# Designing a minibinder against a cyanophycin synthase-like protein

Our target is the cyanophycin synthase-like N-terminal domain-containing protein from Eggerthellaceae.

Target sequence: MSACDTAPLAIERLTVRADRLVCDVALAPGTPHRTSPLLMERVCAAHPHVPRHACVNDEGDTFAAVMNGTSLPHLLEHLVIDLQTQAAAQRDAVFVGTTEWTDERAGRARIEVSFIDDLVALRAFRDAIAFLNAAVVR

Starting binder sequence: QELEQDFKKKIIKSSYEGKDIEISYSDVKLSKEALFELIFLVLEGKFQNKEYLEVGGKKIKIKYIKN

Here is the predicted structure of the unmutated complex.
Amino acid sequence: MSACDTAPLAIERLTVRADRLVCDVALAPGTPHRTSPLLMERVCAAHPHVPRHACVNDEGDTFAAVMNGTSLPHLLEHLVIDLQTQAAAQRDAVFVGTTEWTDERAGRARIEVSFIDDLVALRAFRDAIAFLNAAVVR
Amino acid sequence: QELEQDFKKKIIKSSYEGKDIEISYSDVKLSKEALFELIFLVLEGKFQNKEYLEVGGKKIKIKYIKN
């Protein structure tokens, strides 16, 4: 009953700018703020290229360096990038993103991701958040 | 074109070809799927010259600002 009423990640605001998508997300009470190795096993089964994404972090040069203990919003950013990369007509398309907590205690974060095509980016975001919400509750 | 969707206030604001619109869906219950359909229609500019957009079997009124 209660699981259907509250998604682990909820969108509070979605903004489409000329060259990037900006999304404010909130984690539902009780949702872990960070990834775990078990979650990432499920994620990587569906998104095997995500660990190799370039990523600015304190541990290394790729998402793999932090993926088993980074924030859920940070994982969402990389899922949006991965889906845009899969949909891109150009093989050398590059997408960049940022994620930060706007209120870490309350579980609120801001995600920004660049795009070439705003409809593709919006579709990627819709599908990424649906996938992540399903993966977290499994 | 630019678009802003506020999920708490249930308002979409958009600028398209020099026209600003605001759509409120607070008095209409939309599934998440219908809500994304509405956002896509607005982003595509498919509201032009219409009083309503229809999503999920419901009519959503369009408010034009600065005509």

Every structure and outcome here is computed rather than measured, with each effect drawn from a comparison of predicted interfaces.

## The binder's first strand and its helix

Trial 1 is E4L+Q5M+F40L, and basically, it pushes predicted binding downward. In the starting design, our baseline, the strand's E4 forms a salt bridge with target R13, and Q5 pairs its backbone with target L14. On the helix, F40 rests against target L119, L122 and R123. The variant has no reliable placement on the target. Losing a charge pair and an aromatic ring could explain that, but we cannot separate the substitutions.

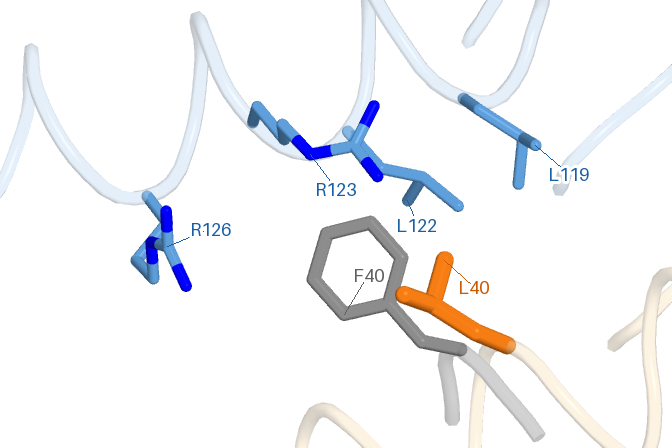
F40L, with the old side chain in gray, the new one in orange, and target L119, L122, R123 and R126 in blue. In every panel, a dashed line is a polar contact in that particular model; the description keeps to bonds found in a majority of the models.

Trial 2 is E2D, which is inconsequential for predicted binding. E2, early in the strand, lies against target R17, while the shorter aspartate only grazes target V16, R17 and A18. Close packing here seems dispensable, and we keep the baseline.

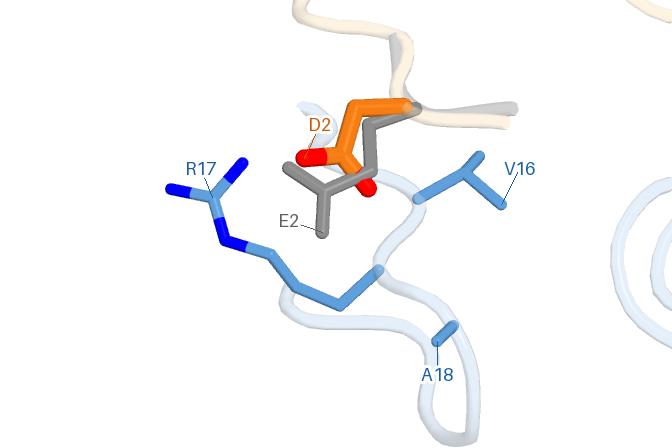
E2D beside target V16, R17 and A18.

In trial 3, with F36V+I39L+F40Y in place, the binder is predicted to fall far short of the baseline. All three original helix residues touch target L122, and F36 also reaches target I11 and R126. No dependable complex emerges afterward. Perhaps this hydrophobic cluster has lost its fit, though no single substitution can take the blame.

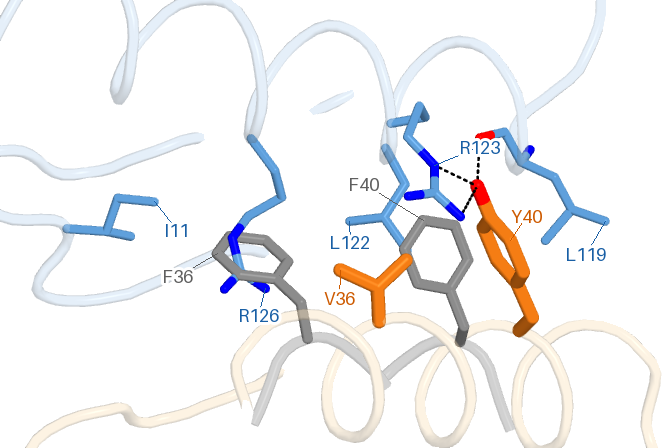
F40Y and F36V with target I11, L119, L122, R123 and R126.

Trial 4 is Q5I, which, according to the model, greatly increases binding. Both residues make a backbone hydrogen bond with target L14 and pack against it, so the contacts alone do not explain the gain. Isoleucine is hydrophobic and branches at its beta carbon, which favors strands, so it may steady the pairing. Binder K8 loses its salt bridge with target E12 along the way. We carry Q5I forward.

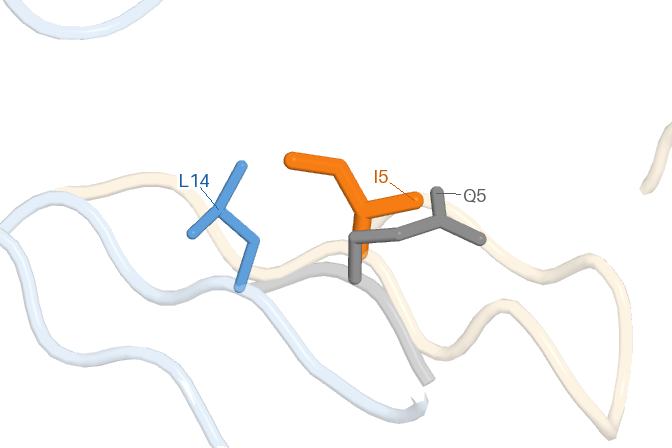
Q5I next to target L14.

In trial 5, the V28E+F36K+E44Q variant's predicted binding falls far below the new baseline. Where F36 lay against target R126, lysine now puts one positive charge near another. Q44 gives up the contact E44 had with target L119, and binder loop position 28 has no lasting contact either way. Binder F7 and F40 also lose their packing on target R13 and R123, respectively. Repulsion at position 36 is a plausible contributor, but it is not tested alone.

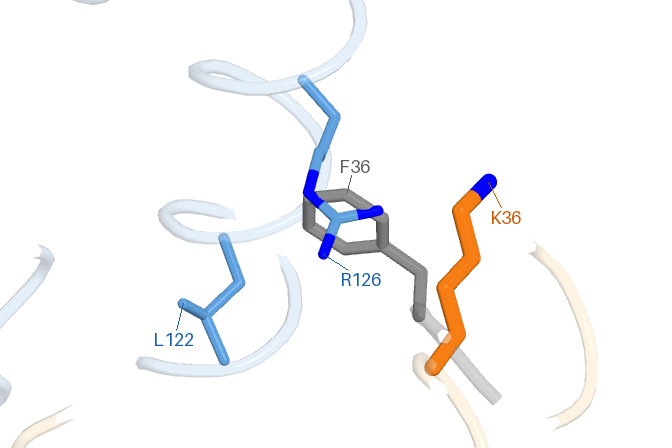
F36K with target L122 and R126.

If we make D6G, as in trial 6, the binder is expected to bind far worse. The strand's D6 forms a salt bridge with target R13, whereas glycine merely brushes target E12. We probably pay for the missing charge pair, and glycine's flexibility may loosen the strand too.

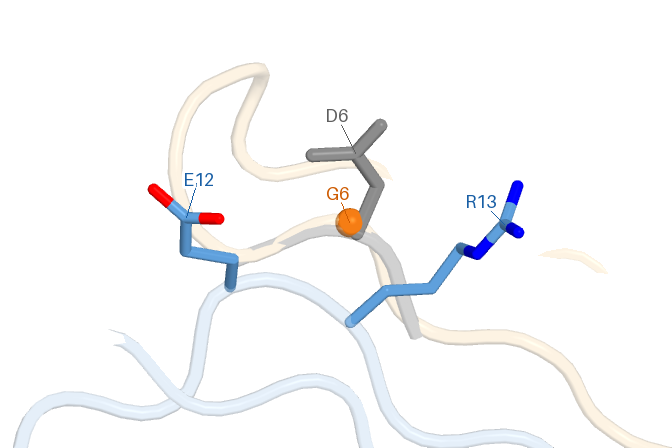
D6G beside target E12 and R13.

## The helix face and its surroundings

Trial 7 is I39G+Q48K+I60V, and basically, it moves modelled binding upward. I39 sat against target L122, which glycine hardly reaches. Binder positions 48, in a loop, and 60, in the fifth strand, make no stable contact before or after.

But consider the neighbors. Binder F36 gains target L122, and F40 trades target L119 for R126. Removing bulk may let these rings settle differently, although we cannot credit glycine alone. The gain comes despite binder E2 losing a salt bridge with target R17 and I5 losing its packing on target L14. All three substitutions join the baseline.

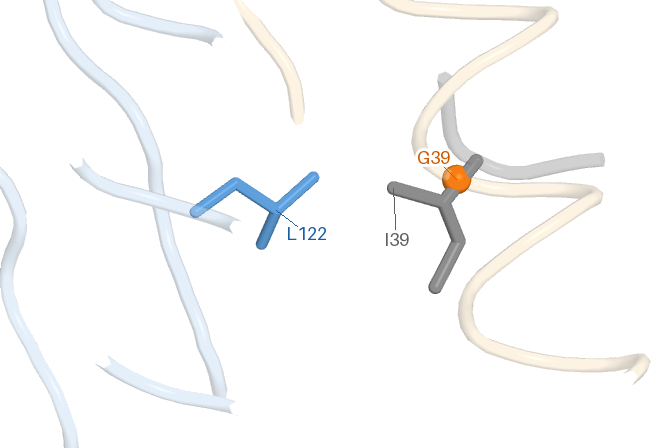
I39G next to target L122.

Trial 8, E4N+F36Y+F40Y, is harmful to predicted binding. N4 exchanges the salt bridge with target R13 for a hydrogen bond to target T15. Y36 touches target L14 in place of I11, Y40 hydrogen-bonds to target R126, and binder L43 loses target V16. So new hydrogen bonds do not guarantee improvement. The hydroxyls may sit awkwardly in this largely nonpolar patch.

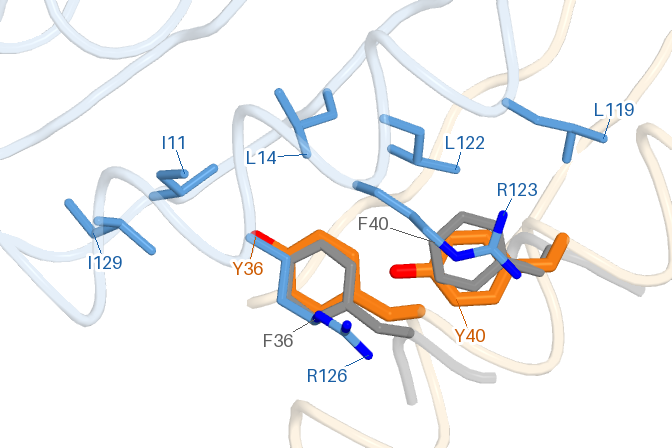
F36Y and F40Y among target I11, L14, L119, L122, R123, R126 and I129.

With S14A in place for trial 9, the binder matches the baseline in predicted binding. This position in its second strand holds no steady contact as serine or alanine, so the hydroxyl seems unimportant to the interface. We keep serine.

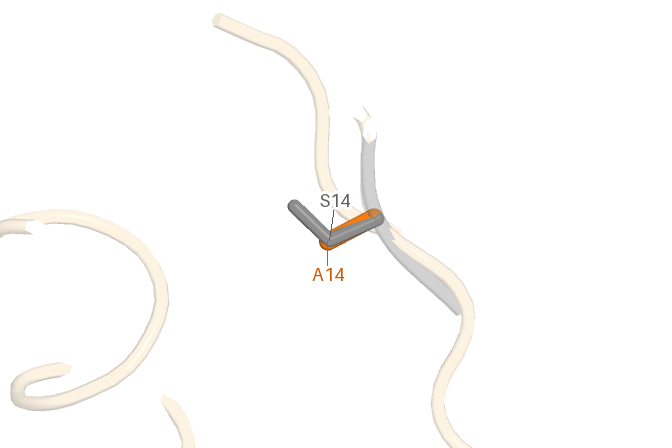
S14A, with no target residue near enough to draw.

Trial 10 is S24N, which, according to the model, leaves binding essentially unaffected. Neither polar side chain engages the target from the binder's third strand, and the baseline stands.

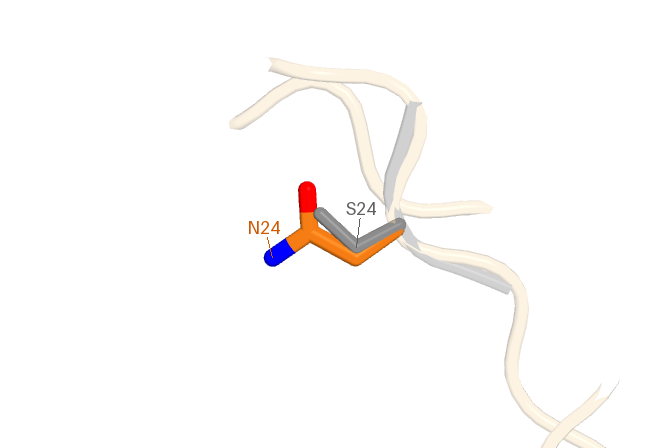
S24N, with no target residue within drawing range.

In trial 11, the F36W+K48G+V55G variant's computed binding trails the baseline badly. Tryptophan keeps phenylalanine's contacts with target I11, L122 and R126 and adds L14 and F125, but binder D6 loses its salt bridge with target R13. Binder positions 48 and 55 stay out of the interface. The larger ring may displace the pairing strand, or the glycines, especially G55 in the fourth strand, may weaken the fold.

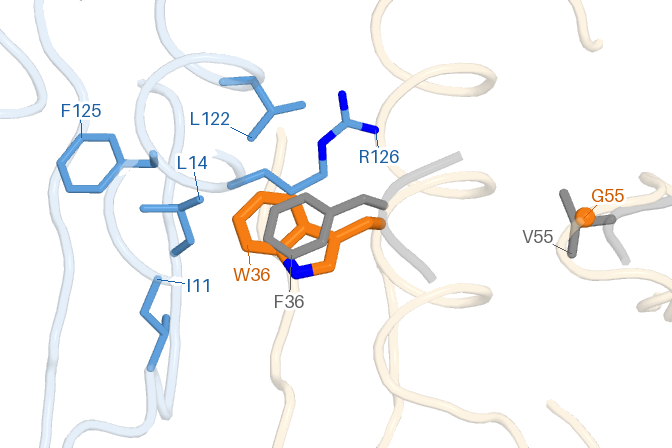
F36W and V55G, shown with target I11, L14, L122, F125 and R126.

If we make E4H+G39V+F40W, our trial 12, the binder is expected to bind much worse. In the baseline, E4 pairs with target R13, G39 skims target L122, and F40 lies against target L122, R123 and R126. The variant cannot be placed with confidence, so we have no new contacts to read. Enlarging two adjacent helix residues may crowd this face.

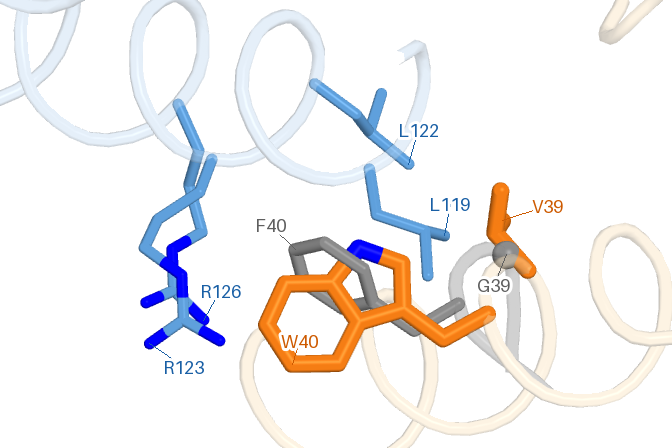
F40W and G39V with target L119, L122, R123 and R126.

## The binder's loops

Trial 13 is E17K, and basically, predicted binding goes nowhere. This binder loop position has no consistent target partner with either charge. At the binder's tip, Q1 picks up target T15, and E2 gains a backbone hydrogen bond with target V16 while nearing the like-charged target D118. Those shifts may cancel or simply be minor. We keep glutamate.

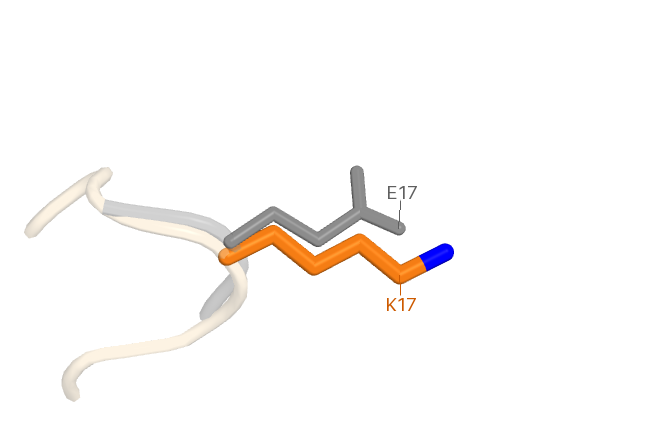
E17K, with no target residue close enough to show.

Trial 14, K29E, makes no real difference to modelled binding. Here we reverse a loop charge in the other direction, and again neither residue holds on to the target, which probably explains the indifference. Lysine stays.

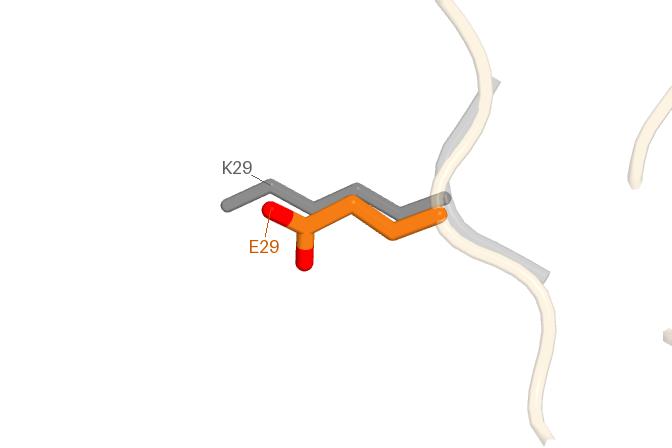
K29E, with no target residue near enough to appear.

## The target's helix and pairing strand

In trial 15, with L43Y in place, the binder is predicted to underperform the baseline by a wide margin. L43, on the helix, nestles among target V16, D118, L119 and L122. Tyrosine retains those partners and adds a hydrogen bond to target D118, yet binder F36 loses target L122. A reasonable inference is that the larger side chain disturbs packing farther along the helix.

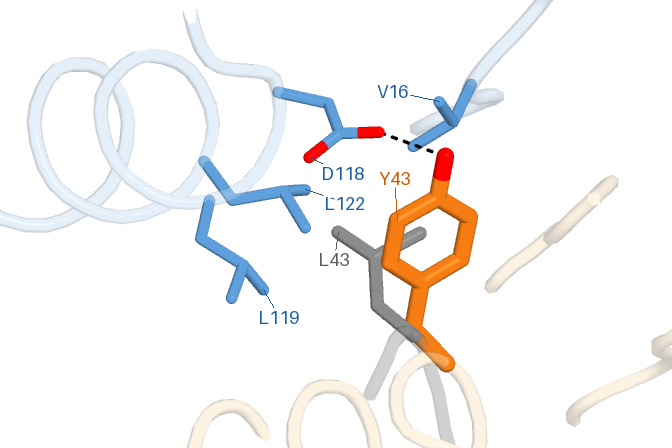
L43Y among target V16, D118, L119 and L122.

Trial 16 is F36Q, and according to the model, it sharply decreases binding. Phenylalanine covers target I11, L122 and R126, while with glutamine there is no trustworthy bound arrangement. This time position 36 changes alone, suggesting that a flexible polar side chain cannot replace the ring's nonpolar surface.

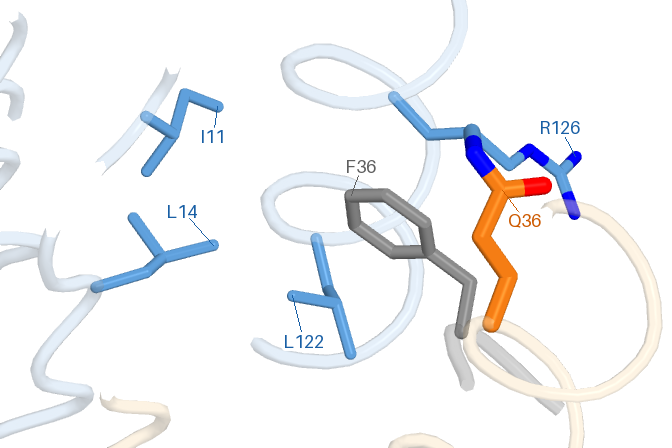
F36Q with target I11, L14, L122 and R126.

In trial 17, the E4N variant's predicted binding parallels the baseline. Glutamate's packing and salt bridge with target R13 give way to hydrogen bonds with target R13 and T15, and binder D6 now packs against that arginine. A neutral polar residue apparently suffices, which points toward the tyrosines, alone or in combination with N4, as the trouble in trial 8. We retain E4.

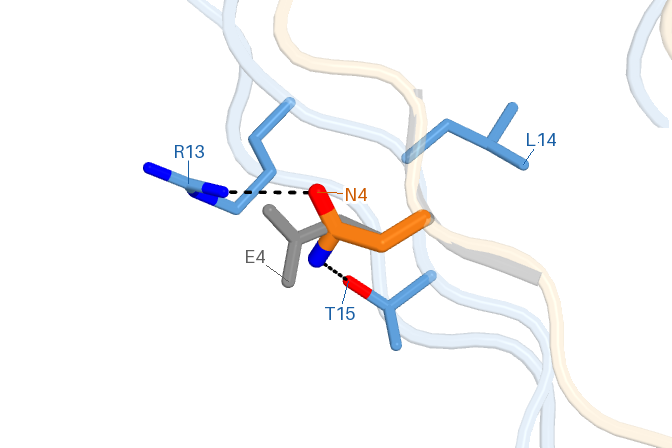
E4N beside target R13, L14 and T15.

## The whole interface

Our best design carries Q5I+I39G+Q48K+I60V. It is predicted to bind far better than the start, with a confidently modelled interface.

Final binder sequence: QELEIDFKKKIIKSSYEGKDIEISYSDVKLSKEALFELGFLVLEGKFKNKEYLEVGGKKVKIKYIKN

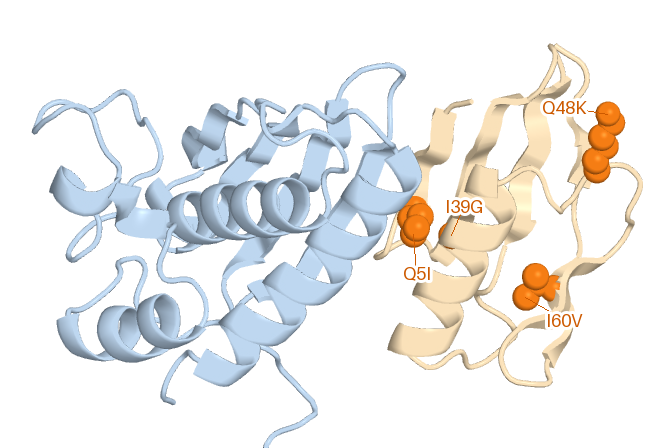
The final complex, with the target in pale blue, the binder in pale orange, and side chains that differ from the start as orange spheres.

So what does this target want? First, the predictions favor a binder strand whose L3 and I5, followed by loop residue F7, pair their backbones with target V16, L14 and E12. They prefer isoleucine to glutamine at binder position 5, and an aspartate at 6 facing target R13. Binder position 4 accepts glutamate or asparagine, and position 2 accepts either acid. A salt bridge from binder K8 to target E12 appears optional.

Second, they favor a hydrophobic helix face around target L122, with phenylalanines at binder positions 36 and 40 and leucine at 43. Glycine at 39 fits this arrangement, though its benefit is seen only together with Q48K+I60V.

They argue against glycine at binder position 6, glutamine at 36 and tyrosine at 43. Every combination that replaces F36 or F40 also fares worse, even when it adds contacts, while single substitutions outside the interface leave predicted binding about where it was.